Biochemist: A single cysteine sits in the binding site on our target, the ribosome maturation factor RimP from a Flavobacteriaceae bacterium.

The target sequence is: MLRNIIEIELANCLKNREDLFLIDLDIALDNSIKIIIDGDRGVSVDDCMYVSRSIKHSIDRDEYDFSLEVSSSGALTPLSSIRQYMKNIGRILFVRTTNDINYEAKLIDADSNQISLFWKQREKKPIGKGKITVEKKIDLLYKDIIEAKVKIKH

The starting minibinder, 67 residues long, is: QLYQYYAIILPELKKFGMYNQFLQLIERKALEDNGLSDEEFEEQLKKMIDFVEEFAAEEAERKARKQ

A model of the two together, with the target as the first chain:
């Protein structure tokens, strides 16, 4: 039961590195194993190598024929974990909601239930000519988010 | 020249689980704001190659022991 062996050893690896966390574990029918991790302060090549060595050494190669790849979550990959939102507080996000509204806004807070977005927008004055800058804020539950991506500085 | 070098090392990177890390390294090298210097890129690539060579040697030793 290859999956159980990997889950146990991965938990052991991450226990020693509380700043790292699992994003995805995929085991294909041919025993191709793909692990994606992220970290509160990022993930280095050395971190991925550490996890890879630990898992490879925990599996008897003579008993299981497998391939293993450990990688970090990419900069352009949608956010999928609460900790990924938390580490990106202060960044601009592109967020699409379940009712198909799109936001380009600063992530100002993230907790276990929701995120808070902030942006500024130019609107016509209620009286008189010209426009004023209005501050906007919205709280979004994670269940209402289809996709959120960090805006990469161009 | 550089593409030929990548074509030589890519199969080994994939076999030993460094392919996606290599793609992410290329992506980071291309980013203007978070770009890696040539020296940083080469340092990280050398770590990946050393990792592949380590596990290739272990695989060769394991196969020799079985024969």
């Amino acid at each position: 039961m290859l999956r159980n062996i990997i889950e146990i050893e991965l938990a052991n690896c991450l226990k020693n590195r509380e700043d790292l966390f699992l994003i995805d574990l995929d085991i294909a029918l041919d025993n191709s194993i793909k692990i994606i991790i992220d970290g509160d302060r990022g993930v280095s090549v050395d971190d991925c190598m550490y996890v890879s060595r630990s898992i490879k050494h925990s599996i008897d190669r003579d008993e299981y024929d497998f391939s293993l790849e450990v990688s970090s979550s990419g900069a352009l990959t949608p956010l999928s974990s609460i900790r990924q939102y938390m580490k990106n507080i202060g960044r601009i996000l592109f967020v699409r909601t379940t009712n198909d509204i799109n936001y380009e806004a600063k992530l100002i807070d993230a907790d276990s239930n929701q995120i808070s977005l902030f942006w500024k927008q130019r609107e016509k004055k209620p009286i008189g000519k010209g426009k004023i800058t209005v501050e906007k804020k919205i709280d979004l539950l994670y269940k209402d988010i289809i996709e959120a991506k960090v805006k990469i500085k161009h | 020249q550089l593409y030929q070098y990548y074509a030589i090392i890519l199969p080994e990177l994939k076999k030993f689980g460094m392919y996606n890390q290599f793609l992410q390294l290329i992506e980071r090298k291309a980013l203007e704001d978070n770009g890696l210097s040539d020296e940083e890129f080469e340092e990280q690539l050398k770590k990946m190659i050393d990792f592949v060579e380590e596990f290739a040697a272990e695989e060769a030793e394991r196969k020799a022991r079985k024969q």

How do they meet?

Structural biologist: The complexes are computed models, and every binding outcome is a prediction drawn from them, with nothing measured. That cysteine, target Cys48, lies against Gln21 in the binder's second helix, a helix that also hydrogen bonds to target Glu69 and Ser72. The binder's third helix covers target Val45 and Met49 and forms salt bridges with target Asp46, Arg53 and Asp62. The loop between these helices reaches target Lys153. Each round is compared with the parent, the best design so far.

Biochemist: Is the E58N variant better, worse or the same as the parent?

Structural biologist: About the same, by prediction. Binder Glu58, in the third helix, only grazes target His57, and the shorter, neutral asparagine finds no lasting partner. There seems little to lose, and the parent stays.

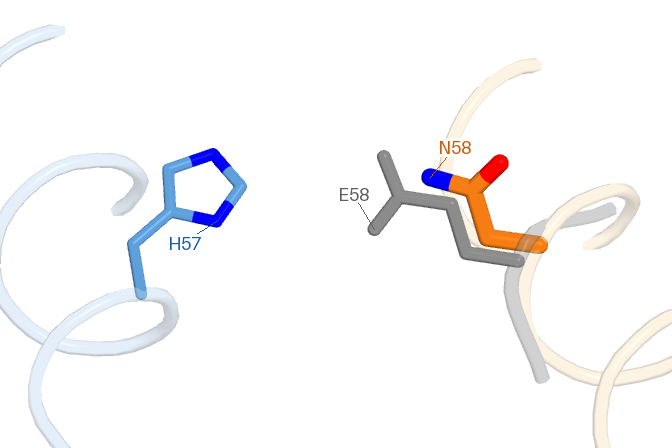
E58N near target His57, with the old side chain gray, the new one orange and target residues blue. Only one of the repeated predictions is pictured each time, with dashes for its possible hydrogen bonds; only those that persist from model to model count as bonds in the text.

Biochemist: Is F16L+D33S harmful or helpful?

Structural biologist: Harmful, the models suggest. In the parent, first-helix Phe16 brushes target Lys56 and Leu68, while loop residue Asp33 rests against target Lys153. Both side chains shrink, but the variant cannot be placed reliably on the target, so contacts cannot explain the loss or assign blame.

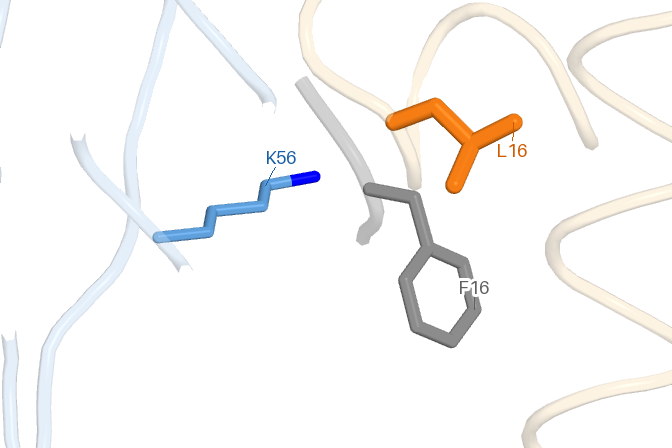
F16L beside target Lys56.

Biochemist: Does E58D make the binder stick better?

Structural biologist: No, predicted binding stays roughly where it is. Aspartate keeps the negative charge and exchanges a faint touch on target His57 for a salt bridge with target Arg61. Exposed charge pairs compete with water, which may be why this one earns nothing.

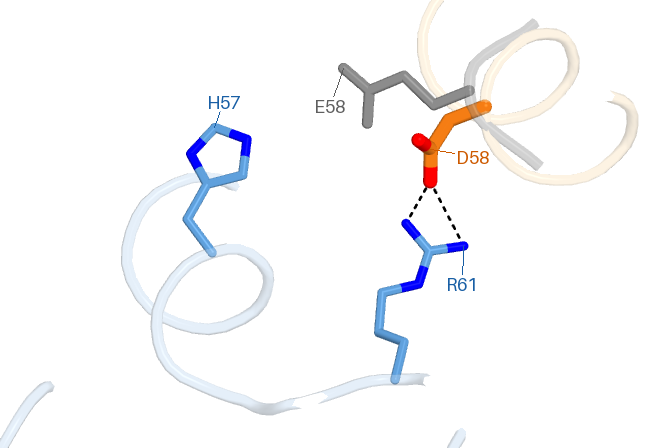
E58D with target His57 and Arg61.

Biochemist: Does Q21H+E32D reduce the binder's hold?

Structural biologist: Yes, the expected hold is reduced. Binder Gln21 lies against target Cys48 and Ser71, and Glu32 in the binder's loop just reaches target His154. A histidine ring might fit poorly there, but with paired replacements and no trustworthy model of the new complex, the cause remains open.

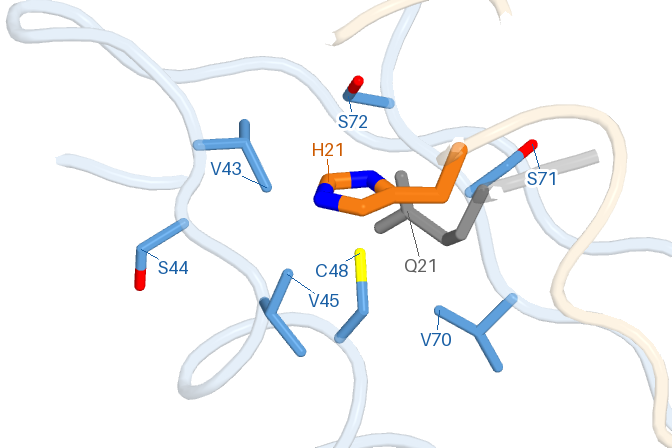
Q21H among target Val43, Ser44, Val45, Cys48, Val70, Ser71 and Ser72.

Biochemist: Verdict on D33N?

Structural biologist: Neutral in the predictions. Without its charge, this loop residue shifts from target Lys153 to His154. Far away, binder Lys66 loses its salt bridge with target Asp62, at no evident net cost.

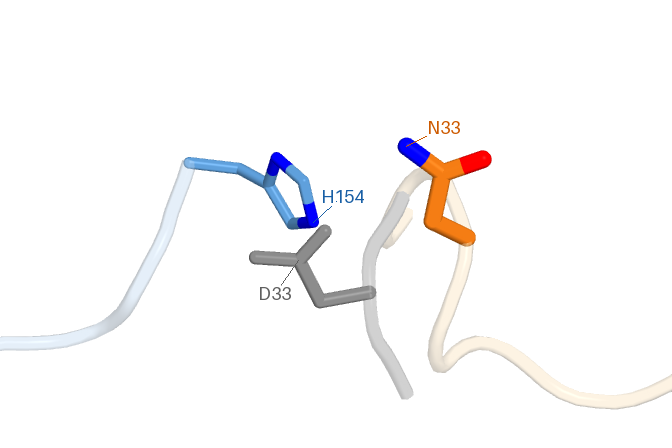
D33N near target His154, with the old binder laid onto the new pose.

Biochemist: Does K66L tend to improve or spoil binding?

Structural biologist: It is predicted to do neither. Lys66, at the end of the binder's third helix, pairs with target Asp62, which leucine hardly reaches. Binder Arg65 takes over the salt bridge, perhaps making up the difference.

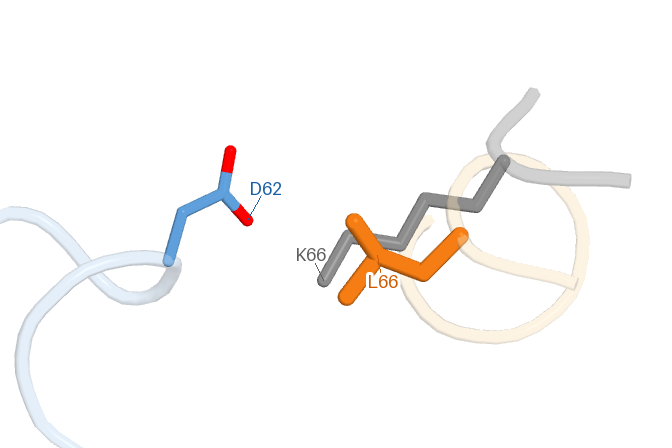
K66L beside target Asp62.

Biochemist: How does F16Y compare with the parent?

Structural biologist: Computed binding is about the same. With an added hydroxyl, the ring still skims target Leu68 but leaves target Lys56. Binder Glu58 gains a salt bridge with that lysine, while binder Tyr19 loses its backbone hydrogen bond to target Glu69. These changes may offset each other.

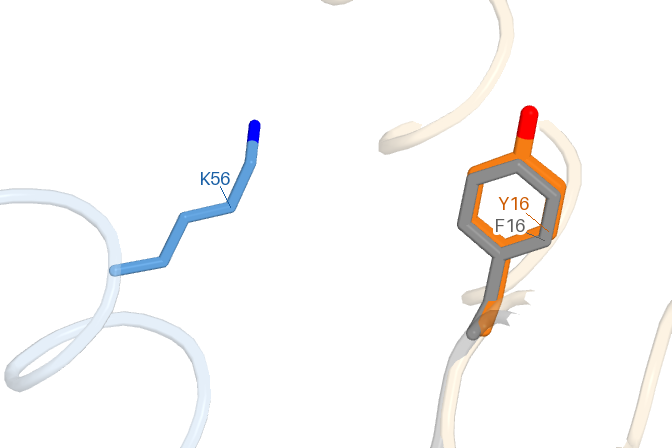
F16Y beside target Lys56.

Biochemist: Is K47R helpful or harmful?

Structural biologist: Neither, according to the models. At this third-helix position, lysine and arginine both lie against target Asp46 and form a salt bridge with it. Either positive group seems to serve.

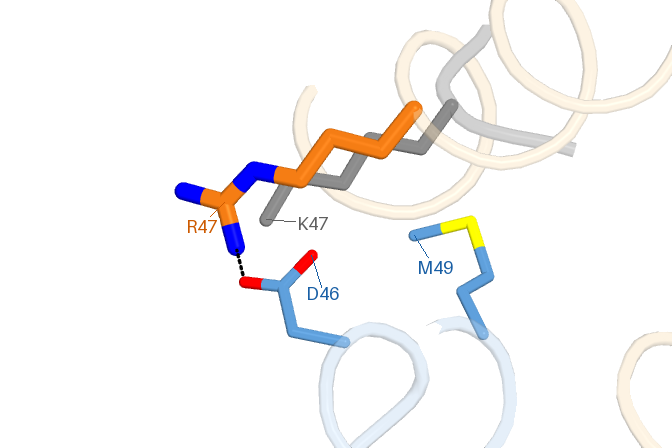
K47R with target Asp46 and Met49.

Biochemist: Does D33H make the binder stick better?

Structural biologist: No, expected binding hardly moves. Histidine gives up the contact with target Lys153 without finding another, and binder Tyr19 loses its backbone bond to target Glu69. The contacts don't explain why these losses are tolerated. The starting design remains the parent.

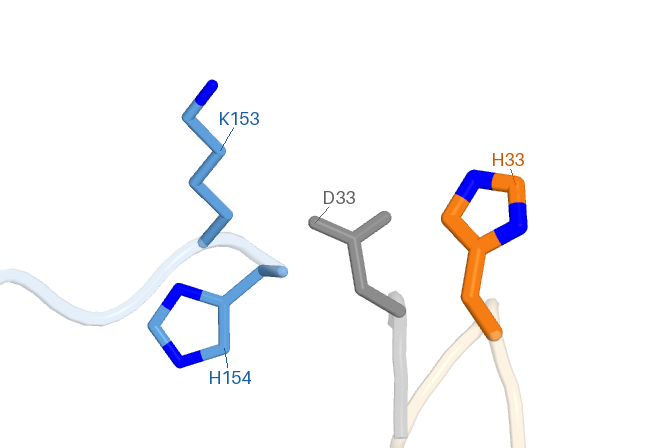
D33H near target Lys153 and His154.

Biochemist: Does Q24N weaken the hold on the target?

Structural biologist: No, the predicted hold becomes firmer, and this variant becomes the parent. Gln24, in the binder's second helix, presses against target Ser72 and hydrogen bonds to its backbone and side chain. Asparagine, a methylene shorter, keeps the bonding without the packing. Binder Glu27 and Gln44 also gain hydrogen bonds to the backbones of target Ala75 and Val45, respectively. The shorter amide may let the surrounding surfaces settle together.

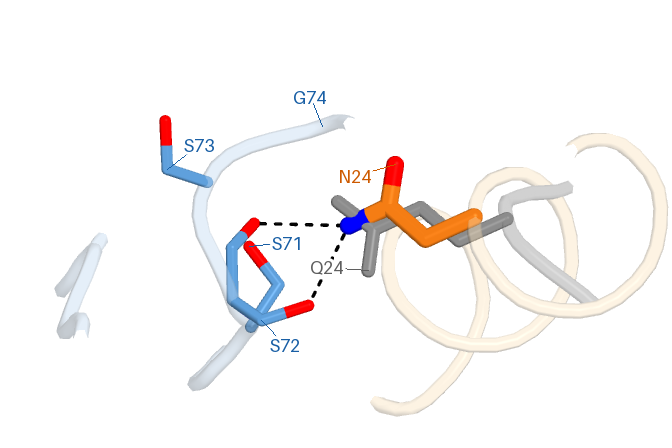
Q24N with target Ser71, Ser72, Ser73 and Gly74.

Biochemist: What is the verdict on Y19H+E54D?

Structural biologist: Detrimental, as modelled. Binder Tyr19, in the second helix, bonds through its backbone to target Glu69, whereas histidine has no stable contact. In the third helix, binder Asp54 keeps the glutamate's salt bridge with target Arg53. New links from binder Gly17 to target Val70 and binder Glu59 to target Arg61 don't rescue it. The lost backbone bond is a weak suspect, since it also disappears in neutral rounds, and neither replacement is isolated.

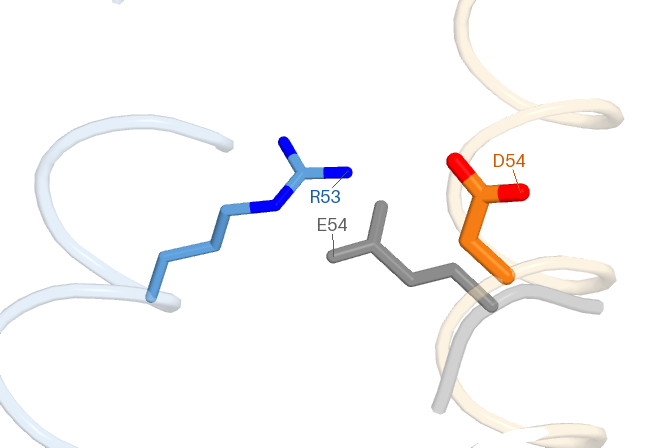
E54D beside target Arg53.

Biochemist: Does Q21F+N24E improve binding or spoil it?

Structural biologist: It tends to spoil predicted binding. In this parent, Gln21 hydrogen bonds to target Ser72. Phenylalanine spreads farther, over target Val43, Ser44 and Val45, but its ring cannot supply those bonds. Binder Glu24 keeps bonding to target Ser72 and reaches Gly74. Elsewhere, binder Arg28 gains a bond to the backbone of target Val43, and binder Leu31 leaves target Ile152. My inference is that this patch prefers compact polar groups to broader coverage, though either replacement could be responsible.

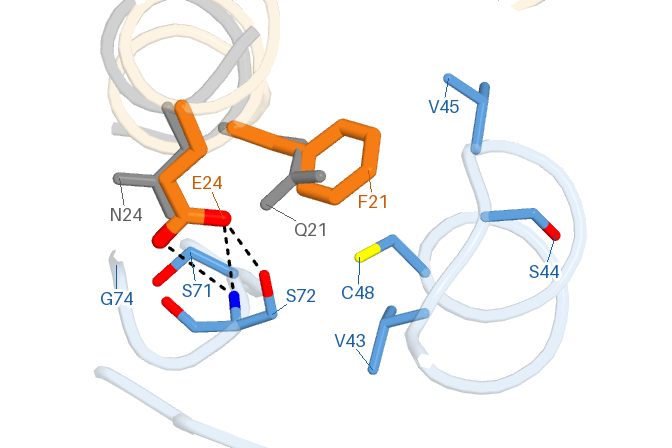
Q21F+N24E among target Val43, Ser44, Val45, Cys48, Ser71, Ser72 and Gly74.

Biochemist: Is M18L better, worse or the same?

Structural biologist: Much the same, computationally. Binder Met18, in the second helix, lightly touches target Met49 and Glu69, and leucine is just as peripheral, near target Glu69 and Val70. A backbone hydrogen bond appears between binder Gly17 and target Val70 without a clear benefit.

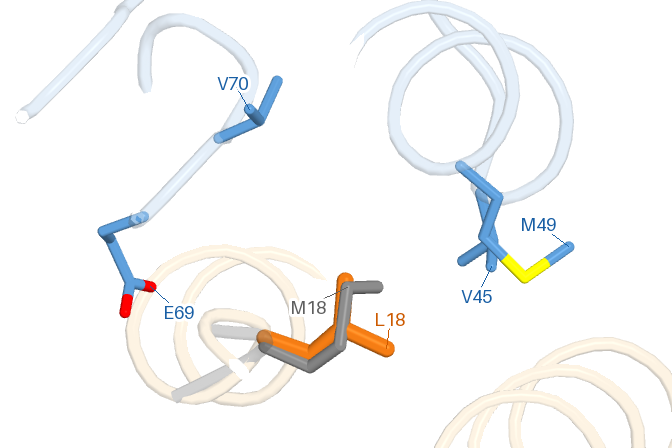
M18L with target Val45, Met49, Glu69 and Val70.

Biochemist: Does E54R+R62G harm or help?

Structural biologist: It does great harm to predicted binding. Reversing the charge of binder Glu54 removes its salt bridge with target Arg53. Binder Arg62 pairs with target Asp62 while lying against the like-charged target Arg61, and glycine loses all of that. Glycine also tends to destabilize helices. The third helix plausibly loses both attraction and rigidity, but I can't divide the damage between the replacements.

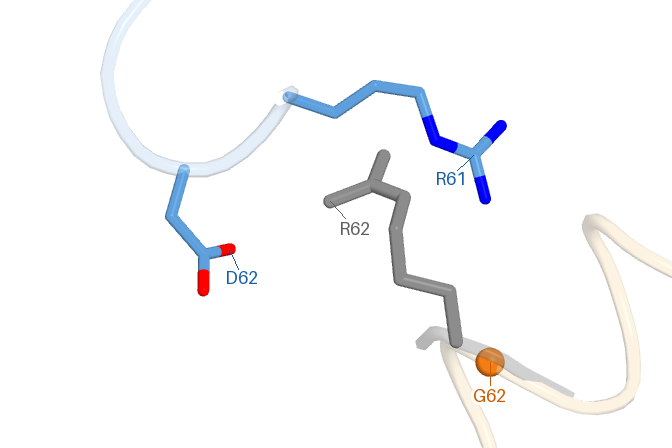
R62G near target Arg61 and Asp62.

Biochemist: With Q24N in the parent, does F16Y make the binder stick better?

Structural biologist: No, modelled binding again stays about level. Phenylalanine grazes target Lys56 and Leu68, and tyrosine only the latter. The hydroxyl seems to find no useful partner in either background.

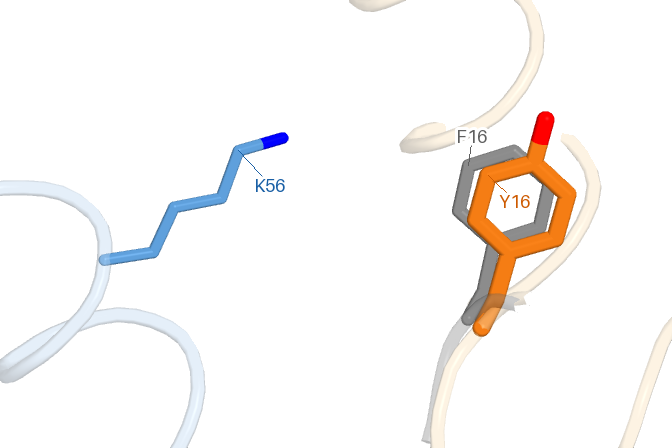
F16Y shown with target Lys56.

Biochemist: Does F16L+K47Y loosen the hold?

Structural biologist: Yes, the computed hold is reduced. Binder Tyr47 lies on target Val45 and Met49 but forfeits the lysine's salt bridge with target Asp46. Binder Leu16 gains a backbone bond to target Lys56, and nearby binder residues add contacts, while binder Phe55 comes away from target Arg53. The lost charge pair may matter, but both variants containing F16L fare worse, so losing that ring could also contribute.

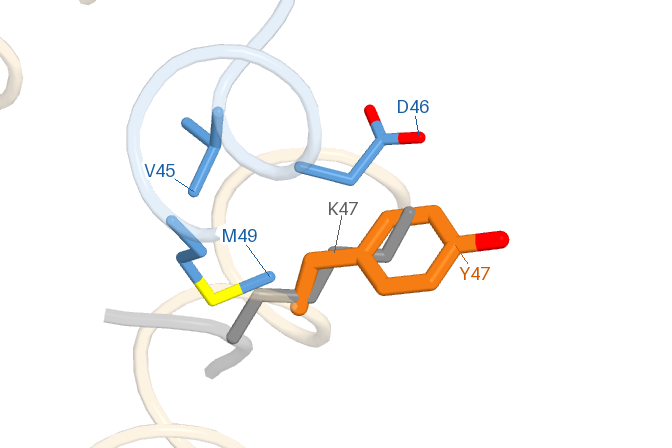
K47Y with target Val45, Asp46 and Met49.

Biochemist: Verdict on K66R?

Structural biologist: Predicted to be neutral. Arginine preserves the lysine's salt bridge with target Asp62. Since leucine is tolerated here too, this end of the binder looks permissive. The parent still carries only Q24N.

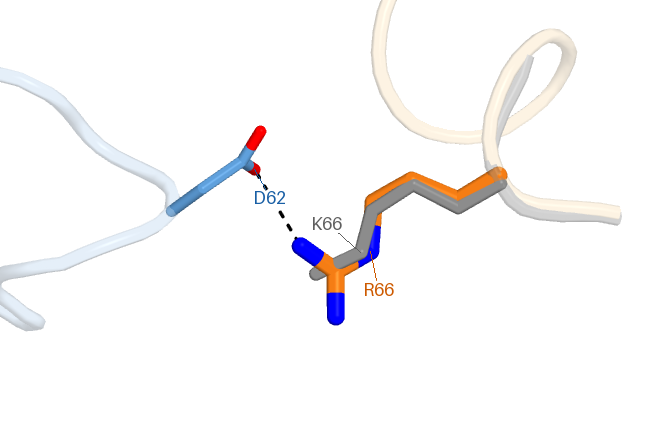
K66R beside target Asp62.

Biochemist: Does Q21N tend to improve or spoil binding?

Structural biologist: It improves predicted binding and is carried forward. Asparagine stays against target Cys48 and Ser71. Where glutamine bonds to the backbone and side chain of target Ser72, the shorter amide bonds to the backbones of target Val70 and Ser72. Binder Gln44 loses its contact with target Val45, yet the design gains overall. A small amide may match this stretch of backbone especially well, consistent with the poorer paired variants that put histidine or phenylalanine here.

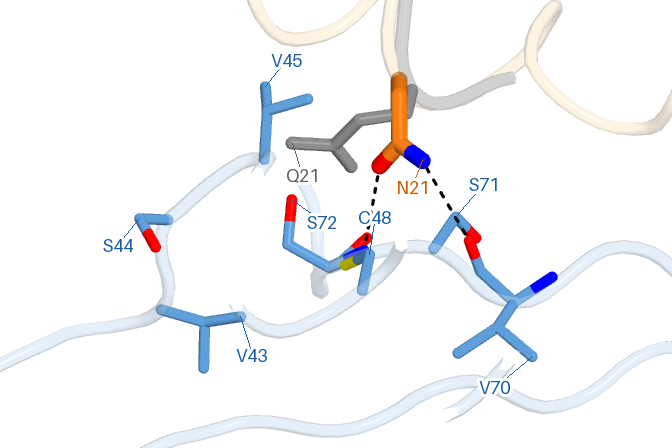
Q21N among target Val43, Ser44, Val45, Cys48, Val70, Ser71 and Ser72.

Biochemist: Is N34E+F55E better, worse or the same as that parent?

Structural biologist: Better, by prediction, and both replacements are kept. Asn34 in the binder's loop has no regular partner, whereas glutamate forms a salt bridge with target Arg91. In the third helix, binder Phe55 rests on target Arg53 and Lys56, and glutamate pairs with their positive charges instead. The loop also engages further, with binder Leu31 against target His154 and binder Asp33 bonded backbone to backbone with target Lys153. Binder Glu27 loses packing on target Ala75, as does binder Phe51 on target Ser52. Matching the target's basic residues probably helps, though neither replacement can take the credit alone.

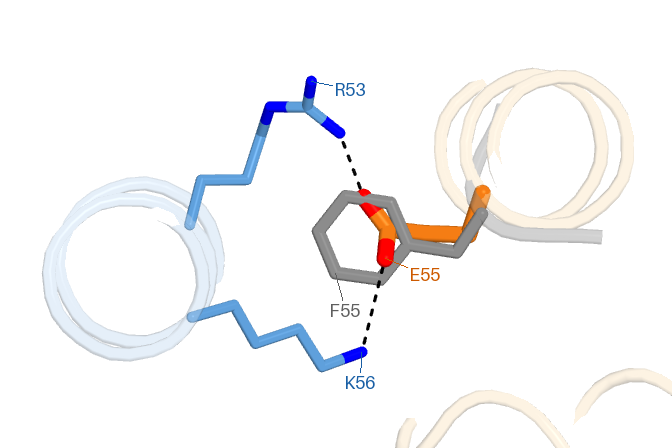
F55E with target Arg53 and Lys56.

Biochemist: Which design is best overall?

Structural biologist: The one carrying Q21N+Q24N+N34E+F55E. It is predicted to bind far better than the starting design, and its interface is modelled with confidence.

Its sequence is: QLYQYYAIILPELKKFGMYNNFLNLIERKALEDEGLSDEEFEEQLKKMIDFVEEEAAEEAERKARKQ

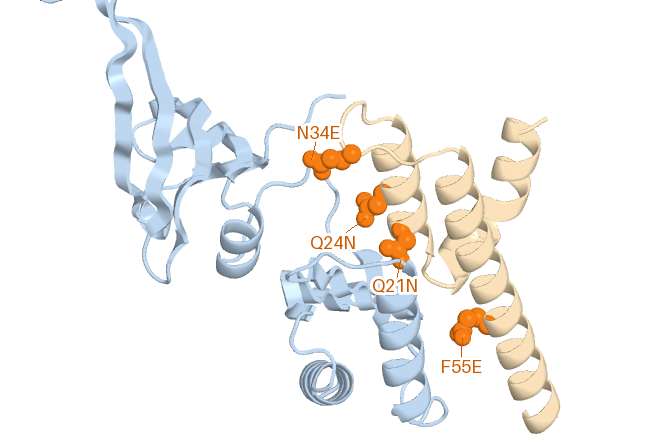
The whole final complex, with the target pale blue, the binder pale orange and side chains that differ from the start as orange spheres.

Biochemist: So what does this target want from a binder?

Structural biologist: The predictions favor short amides at binder positions 21 and 24, where they hydrogen bond to the target backbone around Val70 and Ser72. That is the clearest lesson, because each asparagine helps as a single replacement. On either side, the backbones of binder Tyr19 and Asn20 bond to target Glu69, and binder Glu27 bonds to the backbone of target Ala75 and Leu76.

They also favor complementary charges: glutamates at binder positions 34 and 55, judged only as a pair, facing target Arg91 and the Arg53 and Lys56 patch, and lysine or arginine at binder position 47, facing target Asp46. Hydrophobic contact comes from binder Met18, Met48 and Phe51 over target Val45 and Met49, while binder loop residues 31 to 33 lie along the target's tail, from Ile152 to His154.

The replacements made singly at binder positions 33, 58 and 66 change little, so an extra salt bridge is no guarantee of a gain. The warnings all come from paired replacements and are less certain. The predictions disfavor rings at binder position 21, leucine at 16, losing the positive charge at 47 and the Y19H+E54D pair. Above all, they argue against reversing the charge at binder position 54 together with placing glycine at 62.